Student: The target is a nuclear transport factor 2 family protein from Maribacter, possibly just one domain of it: MKTSIFLLLWLPFMGLGQDVNQETQNELKALNERLFKEYTLNKNTKPLEECATEGFVLIAGNGMLETKDQAINGVDNVNVSEIKVQVDKVILSGNTGIVIGVLDMKGTIMGRPVPGKIRFSSTFLKFEDRWRLVTRTMTMMRRLE

The starting minibinder is: DEDEEELMEKFYQYMKDYFKENNGIDFDDLDEDDEDAIKAEAAFAQFAAYFYDDEYEEFLAAR

This is the structural model for those sequences.
Amino acid sequence: MKTSIFLLLWLPFMGLGQDVNQETQNELKALNERLFKEYTLNKNTKPLEECATEGFVLIAGNGMLETKDQAINGVDNVNVSEIKVQVDKVILSGNTGIVIGVLDMKGTIMGRPVPGKIRFSSTFLKFEDRWRLVTRTMTMMRRLE
Amino acid sequence: DEDEEELMEKFYQYMKDYFKENNGIDFDDLDEDDEDAIKAEAAFAQFAAYFYDDEYEEFLAAR
């Protein structure tokens, strides 16, 4: 009886689609930011290892692919001192969440200065009760002359 | 087209020379079972994500 009453009070809030969407968007924004910041600032591949699917790929602006194993083994090439992760949009559709935004990093990659801001998309699928990163794209944001 | 394939082969050699000169990585001297080969492949993927188009434009301009 006591447990049933508590659950009934929760049902009205669970039925508000707007609140569920916002909670999911916040979860994906936080997950996406943690993945970027841990990898770049702390050289910590564990969040990526746990979150990315085994078939994960990053699609570079030139069409080349970076696999999960390559990303993990490449962490030492990324020497970033500051990173800002700006989320512009979260697309939710069923068990799919796509975080789209801009990276602004200060530092070097392969010893070369980061050349500018980067447009990213991070595609997550929900498996069982966990969001898994399945693919990313990263393209350089070039200035128009 | 045949010209495009030949061009990409030349660019690939240009990139191998770039990595040898700038990062000390010799892609022609890697053992597939070696941790160094895995790291070299990761280095190329990282480069492609950020710098590939800029370096391709420099390669084309220098021809």

Tutor: All structures and binding effects here are computed estimates that experiments would have to confirm.

Student: Would leucines in place of the binder's Ile38 and Ala42 hurt how it sticks to the target?

Tutor: Yes, they're predicted to hurt. Both sit in helix 2, but neither this design nor the starting one docks convincingly, so contacts can't explain why. The starting sequence remains the parent, the best design so far.

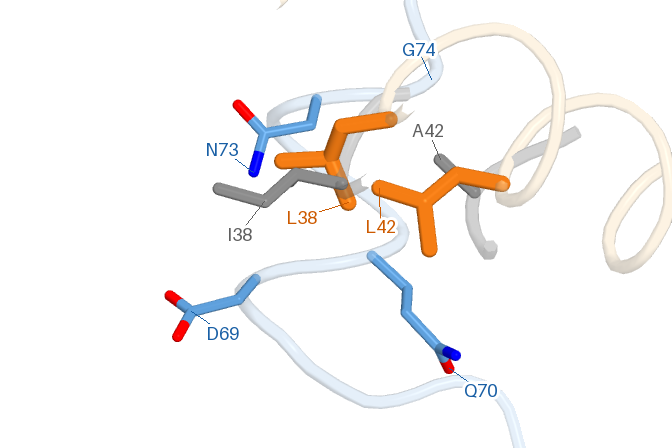
Leucines in place of binder Ile38 and Ala42 near target Gln70 and Asn73, with old side chains gray, new ones orange and target residues blue. Each close-up shows one of several predicted models, with close polar atoms joined by dashes; the description keeps to bonds found in a majority of the models.

Student: Say what phenylalanines in place of Tyr50 and Tyr56 do to the interaction.

Tutor: They loosen it, in the model. Both helix 2 rings lose a hydroxyl, but the docking stays uncertain and their effects can't be separated.

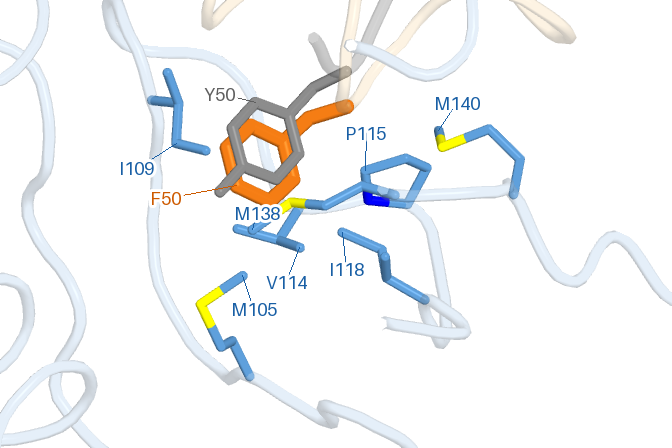
Phenylalanine in place of Tyr50, near target Met105, Ile109 and Met138.

Student: Does binding survive arginine in place of Phe51 intact?

Tutor: Yes, predicted binding is about the same. Helix 2 trades a ring for a positive charge, with no reliable placement either way. The parent stays.

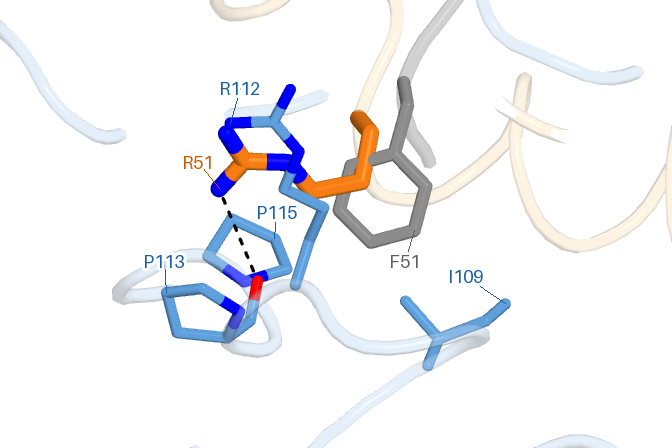
Arginine in place of Phe51, near target Ile109 and Arg112.

Student: Would tyrosine in place of Phe51 hurt?

Tutor: Yes, it's expected to. It adds only a hydroxyl, and there are no dependable contacts to account for the drop.

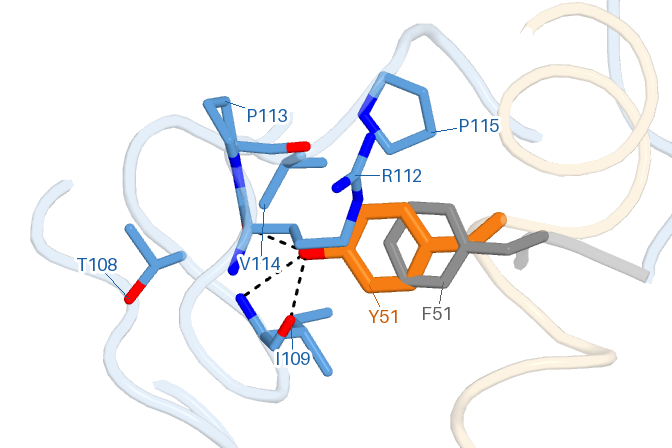
Tyrosine in place of Phe51, near target Ile109 and Pro115.

Student: What does histidine in place of Asp53 do?

Tutor: It loosens the predicted interaction. Helix 2 loses a negative charge, but what that charge faces is unclear.

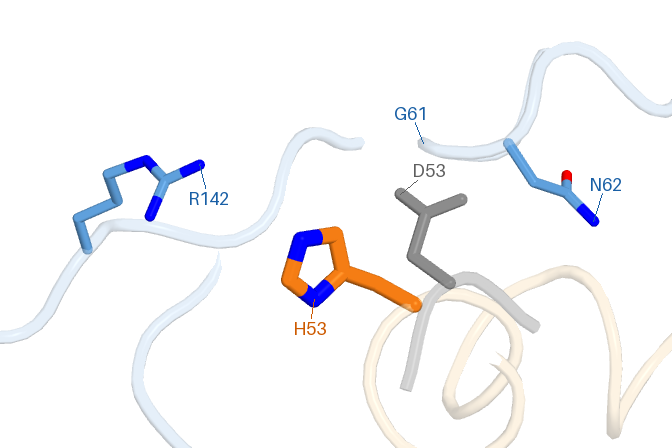
Histidine in place of Asp53, near target Asn62 and Arg142.

Student: Does binding survive leucine in place of Gln46?

Tutor: No, it's predicted to weaken. Leucine lacks the hydrogen-bonding amide of this helix 2 glutamine, though neither model establishes a partner for it.

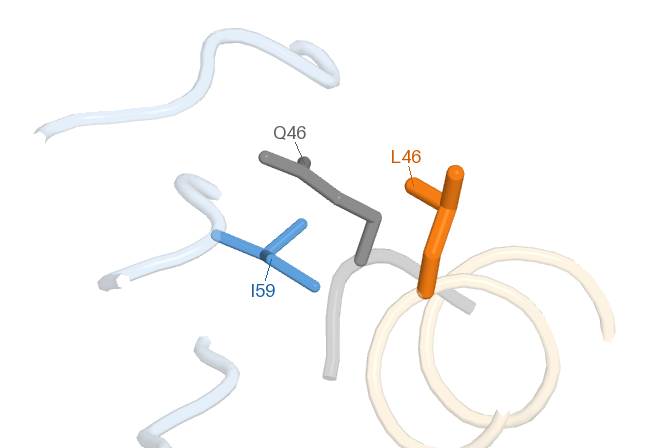
Leucine in place of Gln46 near target Ile59, with the old binder overlaid on the new pose.

Student: Would leucine in place of Asp54 hurt?

Tutor: Yes, according to the prediction. A helix 2 acid becomes greasy, and the binder still finds no definite site.

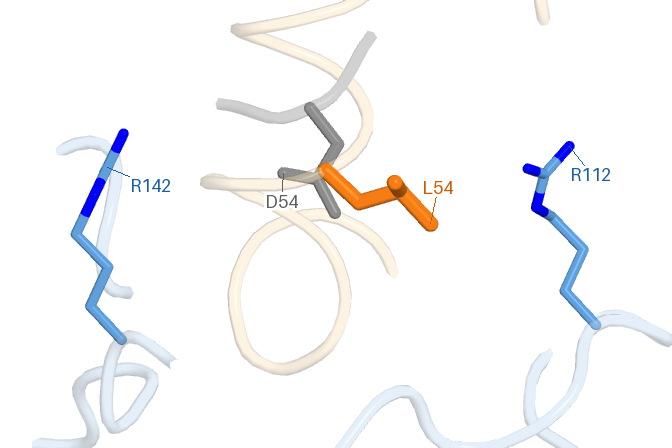
Leucine in place of Asp54, near target Arg112 and Arg142.

Student: Say what threonine in place of Phe19 does.

Tutor: It loosens the modelled interaction. Helix 1 swaps a large ring for a small polar group, but the docking is too uncertain to give a reason.

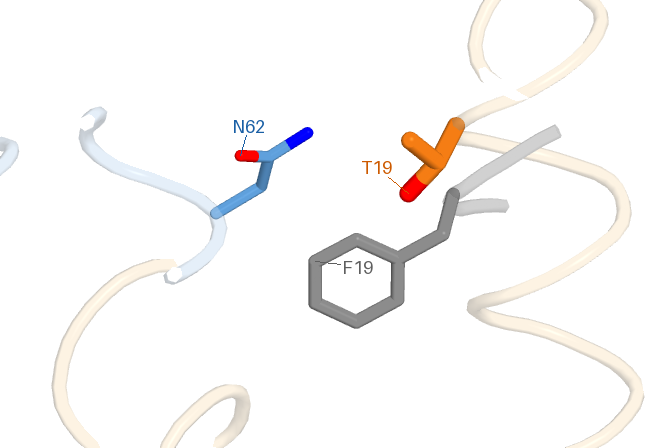
Threonine in place of Phe19 near target Asn62, with the old binder overlaid on the new pose.

Student: Does binding survive valine in place of Ala45?

Tutor: Yes, and it's predicted to improve. The binder now settles into a credible position, with Val45 in helix 2 resting against the target's Glu66. The extra methyl groups probably supply packing that alanine is too short for. This design becomes the parent.

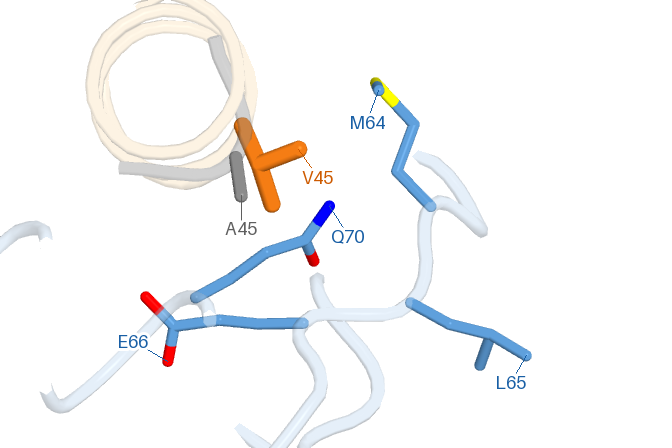
Valine in place of Ala45, near target Met64 and Glu66.

Student: Would aspartate in place of Ala42 hurt?

Tutor: Yes, it's predicted to hurt badly. In the parent, Ala42 nestles against Gln70 and Asn73 on a target helix; with aspartate, the defined docking disappears. That spot may have little room for anything larger, particularly a charge.

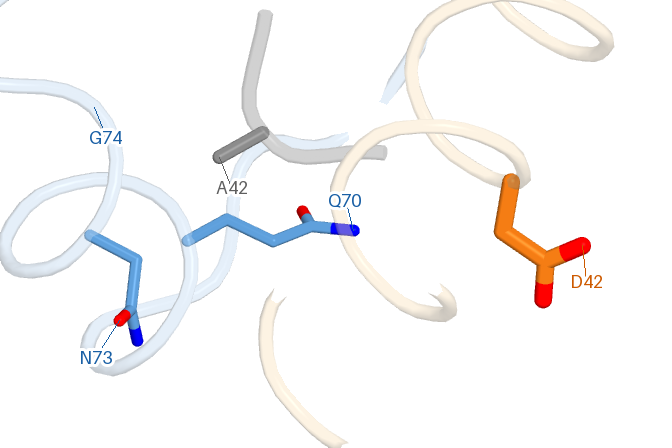
Aspartate in place of Ala42, overlaid on the parent's pose near target Gln70 and Asn73.

Student: What does asparagine in place of Phe51 do?

Tutor: It greatly loosens the predicted interaction. The parent's ring lies against the target's Ile109, Arg112, Pro113 and Pro115. A short polar side chain presumably can't cover that largely nonpolar patch, and the placement becomes unreliable.

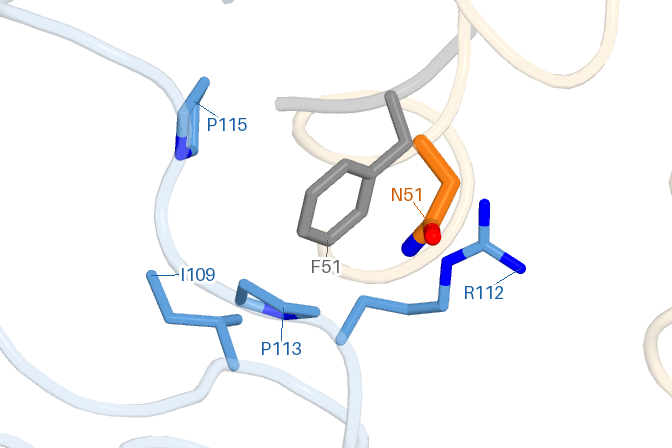
Asparagine in place of Phe51, near target Ile109, Arg112 and Pro115.

Student: Does binding survive glutamate in place of Lys39 together with histidine in place of Ala49?

Tutor: No, the model has it weakening sharply, with no clear docking left. In the parent, these helix 2 residues only graze the target, Lys39 at Asn73, and Ala49 at Ala60 and Met140. The reversed charge, the bulky polar ring or both could be responsible.

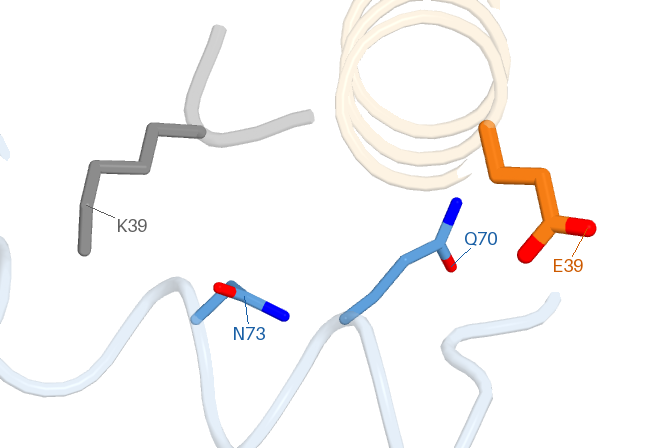
Glutamate in place of Lys39, overlaid on the parent's pose near target Gln70 and Asn73.

Student: Would arginine in place of Val45 hurt?

Tutor: Yes, a large loss is predicted. Valine's contact with the target's Glu66 goes, along with any trustworthy placement. Arginine could in principle pair with glutamate, but it's probably too long for this space.

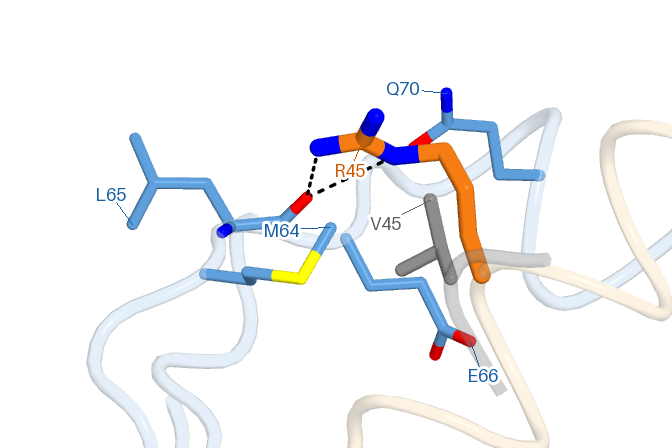
Arginine in place of Val45, near target Met64 and Glu66.

Student: Say what phenylalanine in place of Asn23 does.

Tutor: It tightens the predicted interaction. Asn23, in helix 1, touches the target's Met110 and hydrogen-bonds to its backbone. Phenylalanine gives up that bond but keeps the packing, and a ring likely suits methionine's greasy side chain better. Elsewhere, the binder's Tyr50 reaches target Pro115, while its Phe51 leaves Pro113. This is the new parent.

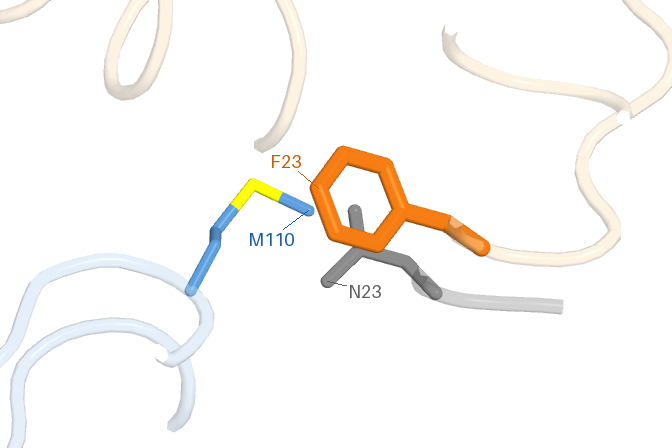
Phenylalanine in place of Asn23, beside target Met110.

Student: Does binding survive glycine in place of Lys39?

Tutor: No, it's expected to weaken severely, and the docking turns uncertain. Lysine's light touch on the target's Asn73 hardly explains that. Glycine may destabilize helix 2, or the positive charge may matter.

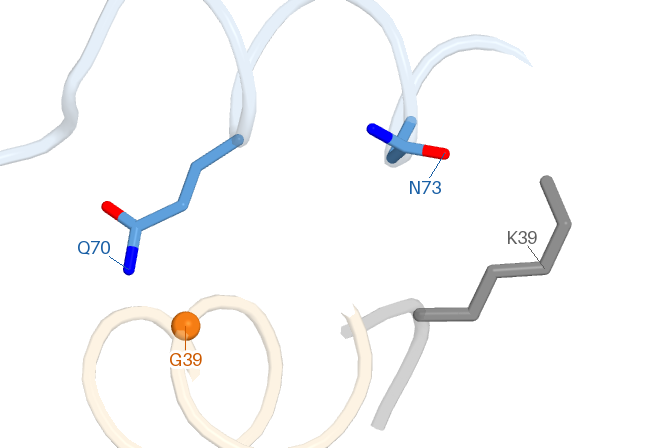
Glycine in place of Lys39, overlaid on the parent's pose near target Gln70 and Asn73.

Student: Would serine in place of Asp34, with tryptophan in place of Tyr52, hurt?

Tutor: No, they should help a great deal, actually. Position 34, in a loop, has no lasting target contact before or after. In helix 2, Trp52 keeps tyrosine's contact with the target's Asn62 and extends to Met64, while the binder's Tyr50 picks up target Met138. The broader ring is a plausible cause, but neither mutation appears alone. Both enter the parent.

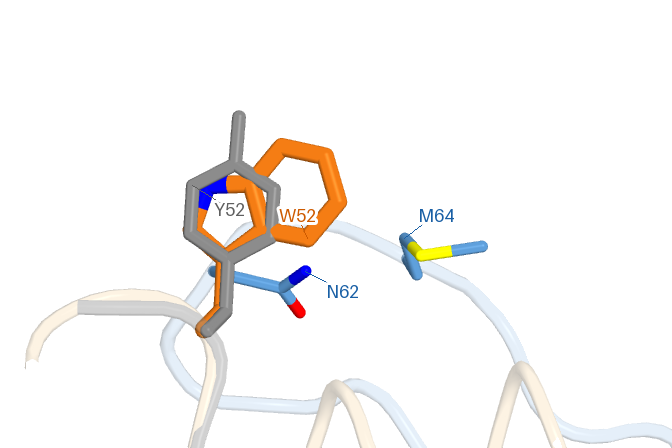
Tryptophan in place of Tyr52, near target Asn62 and Met64.

Student: What does histidine in place of Phe51 do?

Tutor: It loosens the computed interaction. Histidine still leans on the target's Arg112 and gains a hydrogen bond to Ile109's backbone, but loses phenylalanine's packing against Ile109 and Pro115. The binder's Tyr50 also slips off target Pro115 and Met140, and its Trp52 off Met64. The new bond apparently can't repay the lost nonpolar contact.

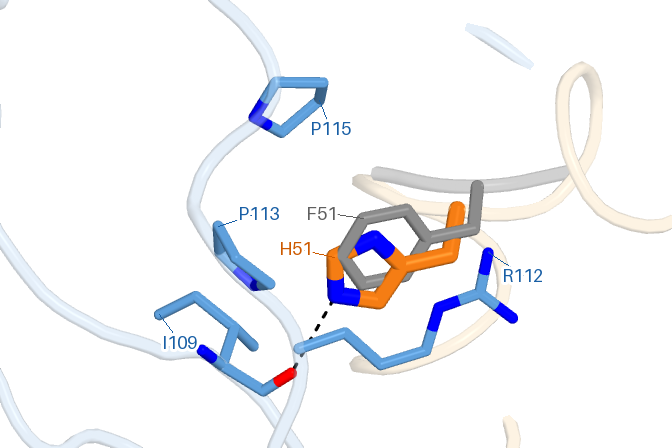
Histidine in place of Phe51, near target Ile109, Arg112 and Pro115.

Student: Does binding survive proline in place of Ala49?

Tutor: No, it's predicted to weaken drastically. Alanine merely brushes the target's Ala60 and Met140, yet with proline the binder has no settled position. Proline lacks a backbone NH and probably kinks helix 2.

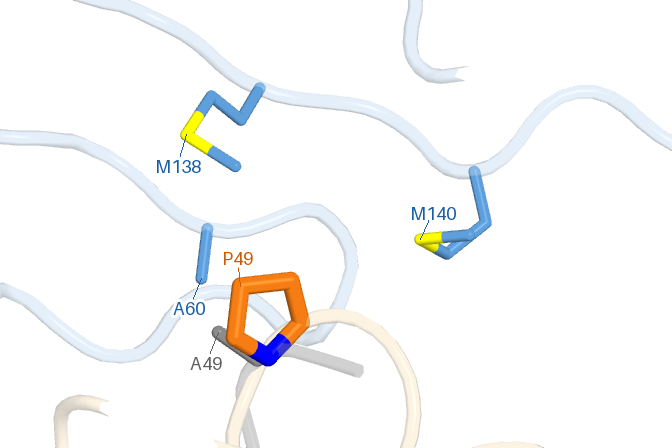
Proline in place of Ala49, overlaid on the parent's pose near target Ala60 and Met140.

Student: Would isoleucine in place of Ala49 hurt?

Tutor: No, it should help. Where alanine only skims the surface, isoleucine presses against Leu58, Glu66 and Met138 on the target's strands, likely filling spare room while preserving the helix. The binder's Phe51 regains target Pro113, though its Tyr50 loses Pro115. This mutation is kept.

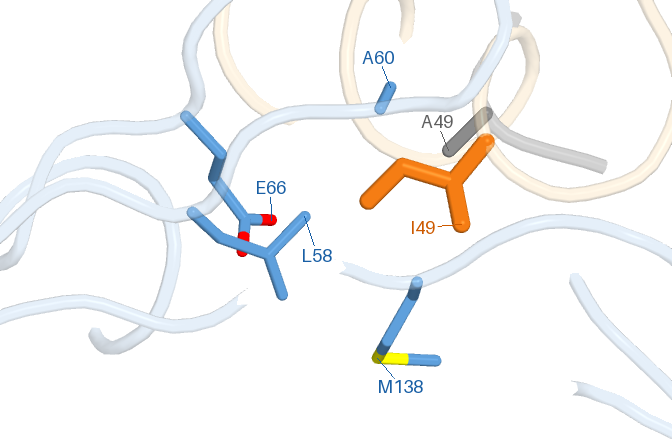
Isoleucine in place of Ala49, near target Leu58, Glu66 and Met138.

Student: Which design is best overall?

Tutor: That one, which carries Phe23, Ser34, Val45, Ile49 and Trp52. It docks convincingly and is predicted to bind far better than the start: DEDEEELMEKFYQYMKDYFKENFGIDFDDLDEDSEDAIKAEAAFVQFAIYFWDDEYEEFLAAR

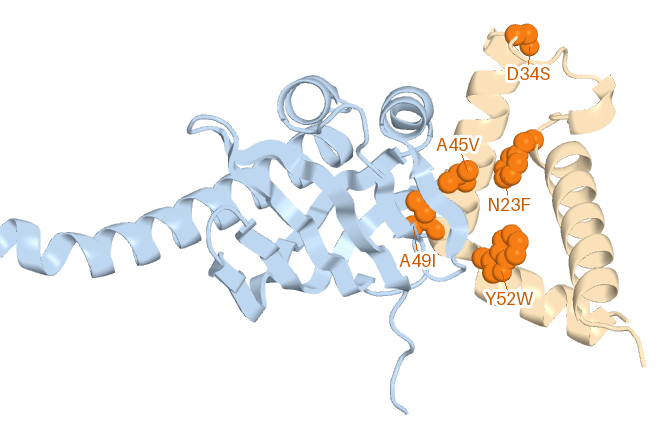
The final complex, with the target pale blue, the binder pale orange and side chains that differ from the start as orange spheres.

Student: So what does this target want from a binder?

Tutor: The predictions favor a largely nonpolar face on helix 2. They prefer small Ala42 against the target's Gln70 and Asn73, and branched hydrophobic residues at 45 and 49, against target Met64, Glu66, Leu58 and Met138. Aromatic rings follow: Tyr50 on the target's Met105, Ile109, Ile118 and Met138, Phe51 on its Ile109 and the loop from Arg112 to Pro115, and Trp52 on its Asn62 and Met64. From helix 1, Phe19 and Phe23 cover target Met110.

Polar contacts complete the modelled interface. The binder's Gln46 hydrogen-bonds to target Tyr39, Asn77 and the Gly74 backbone, and its Tyr18 to Arg112. Its Glu55 and Glu57 form salt bridges with target Arg112 and Arg142, respectively. No design isolates what those last pairings, or Tyr18's, contribute.

The predictions argue against aspartate at 42, arginine at 45, glycine at 39, proline at 49, and trading Phe51's nonpolar ring for asparagine, histidine or tyrosine.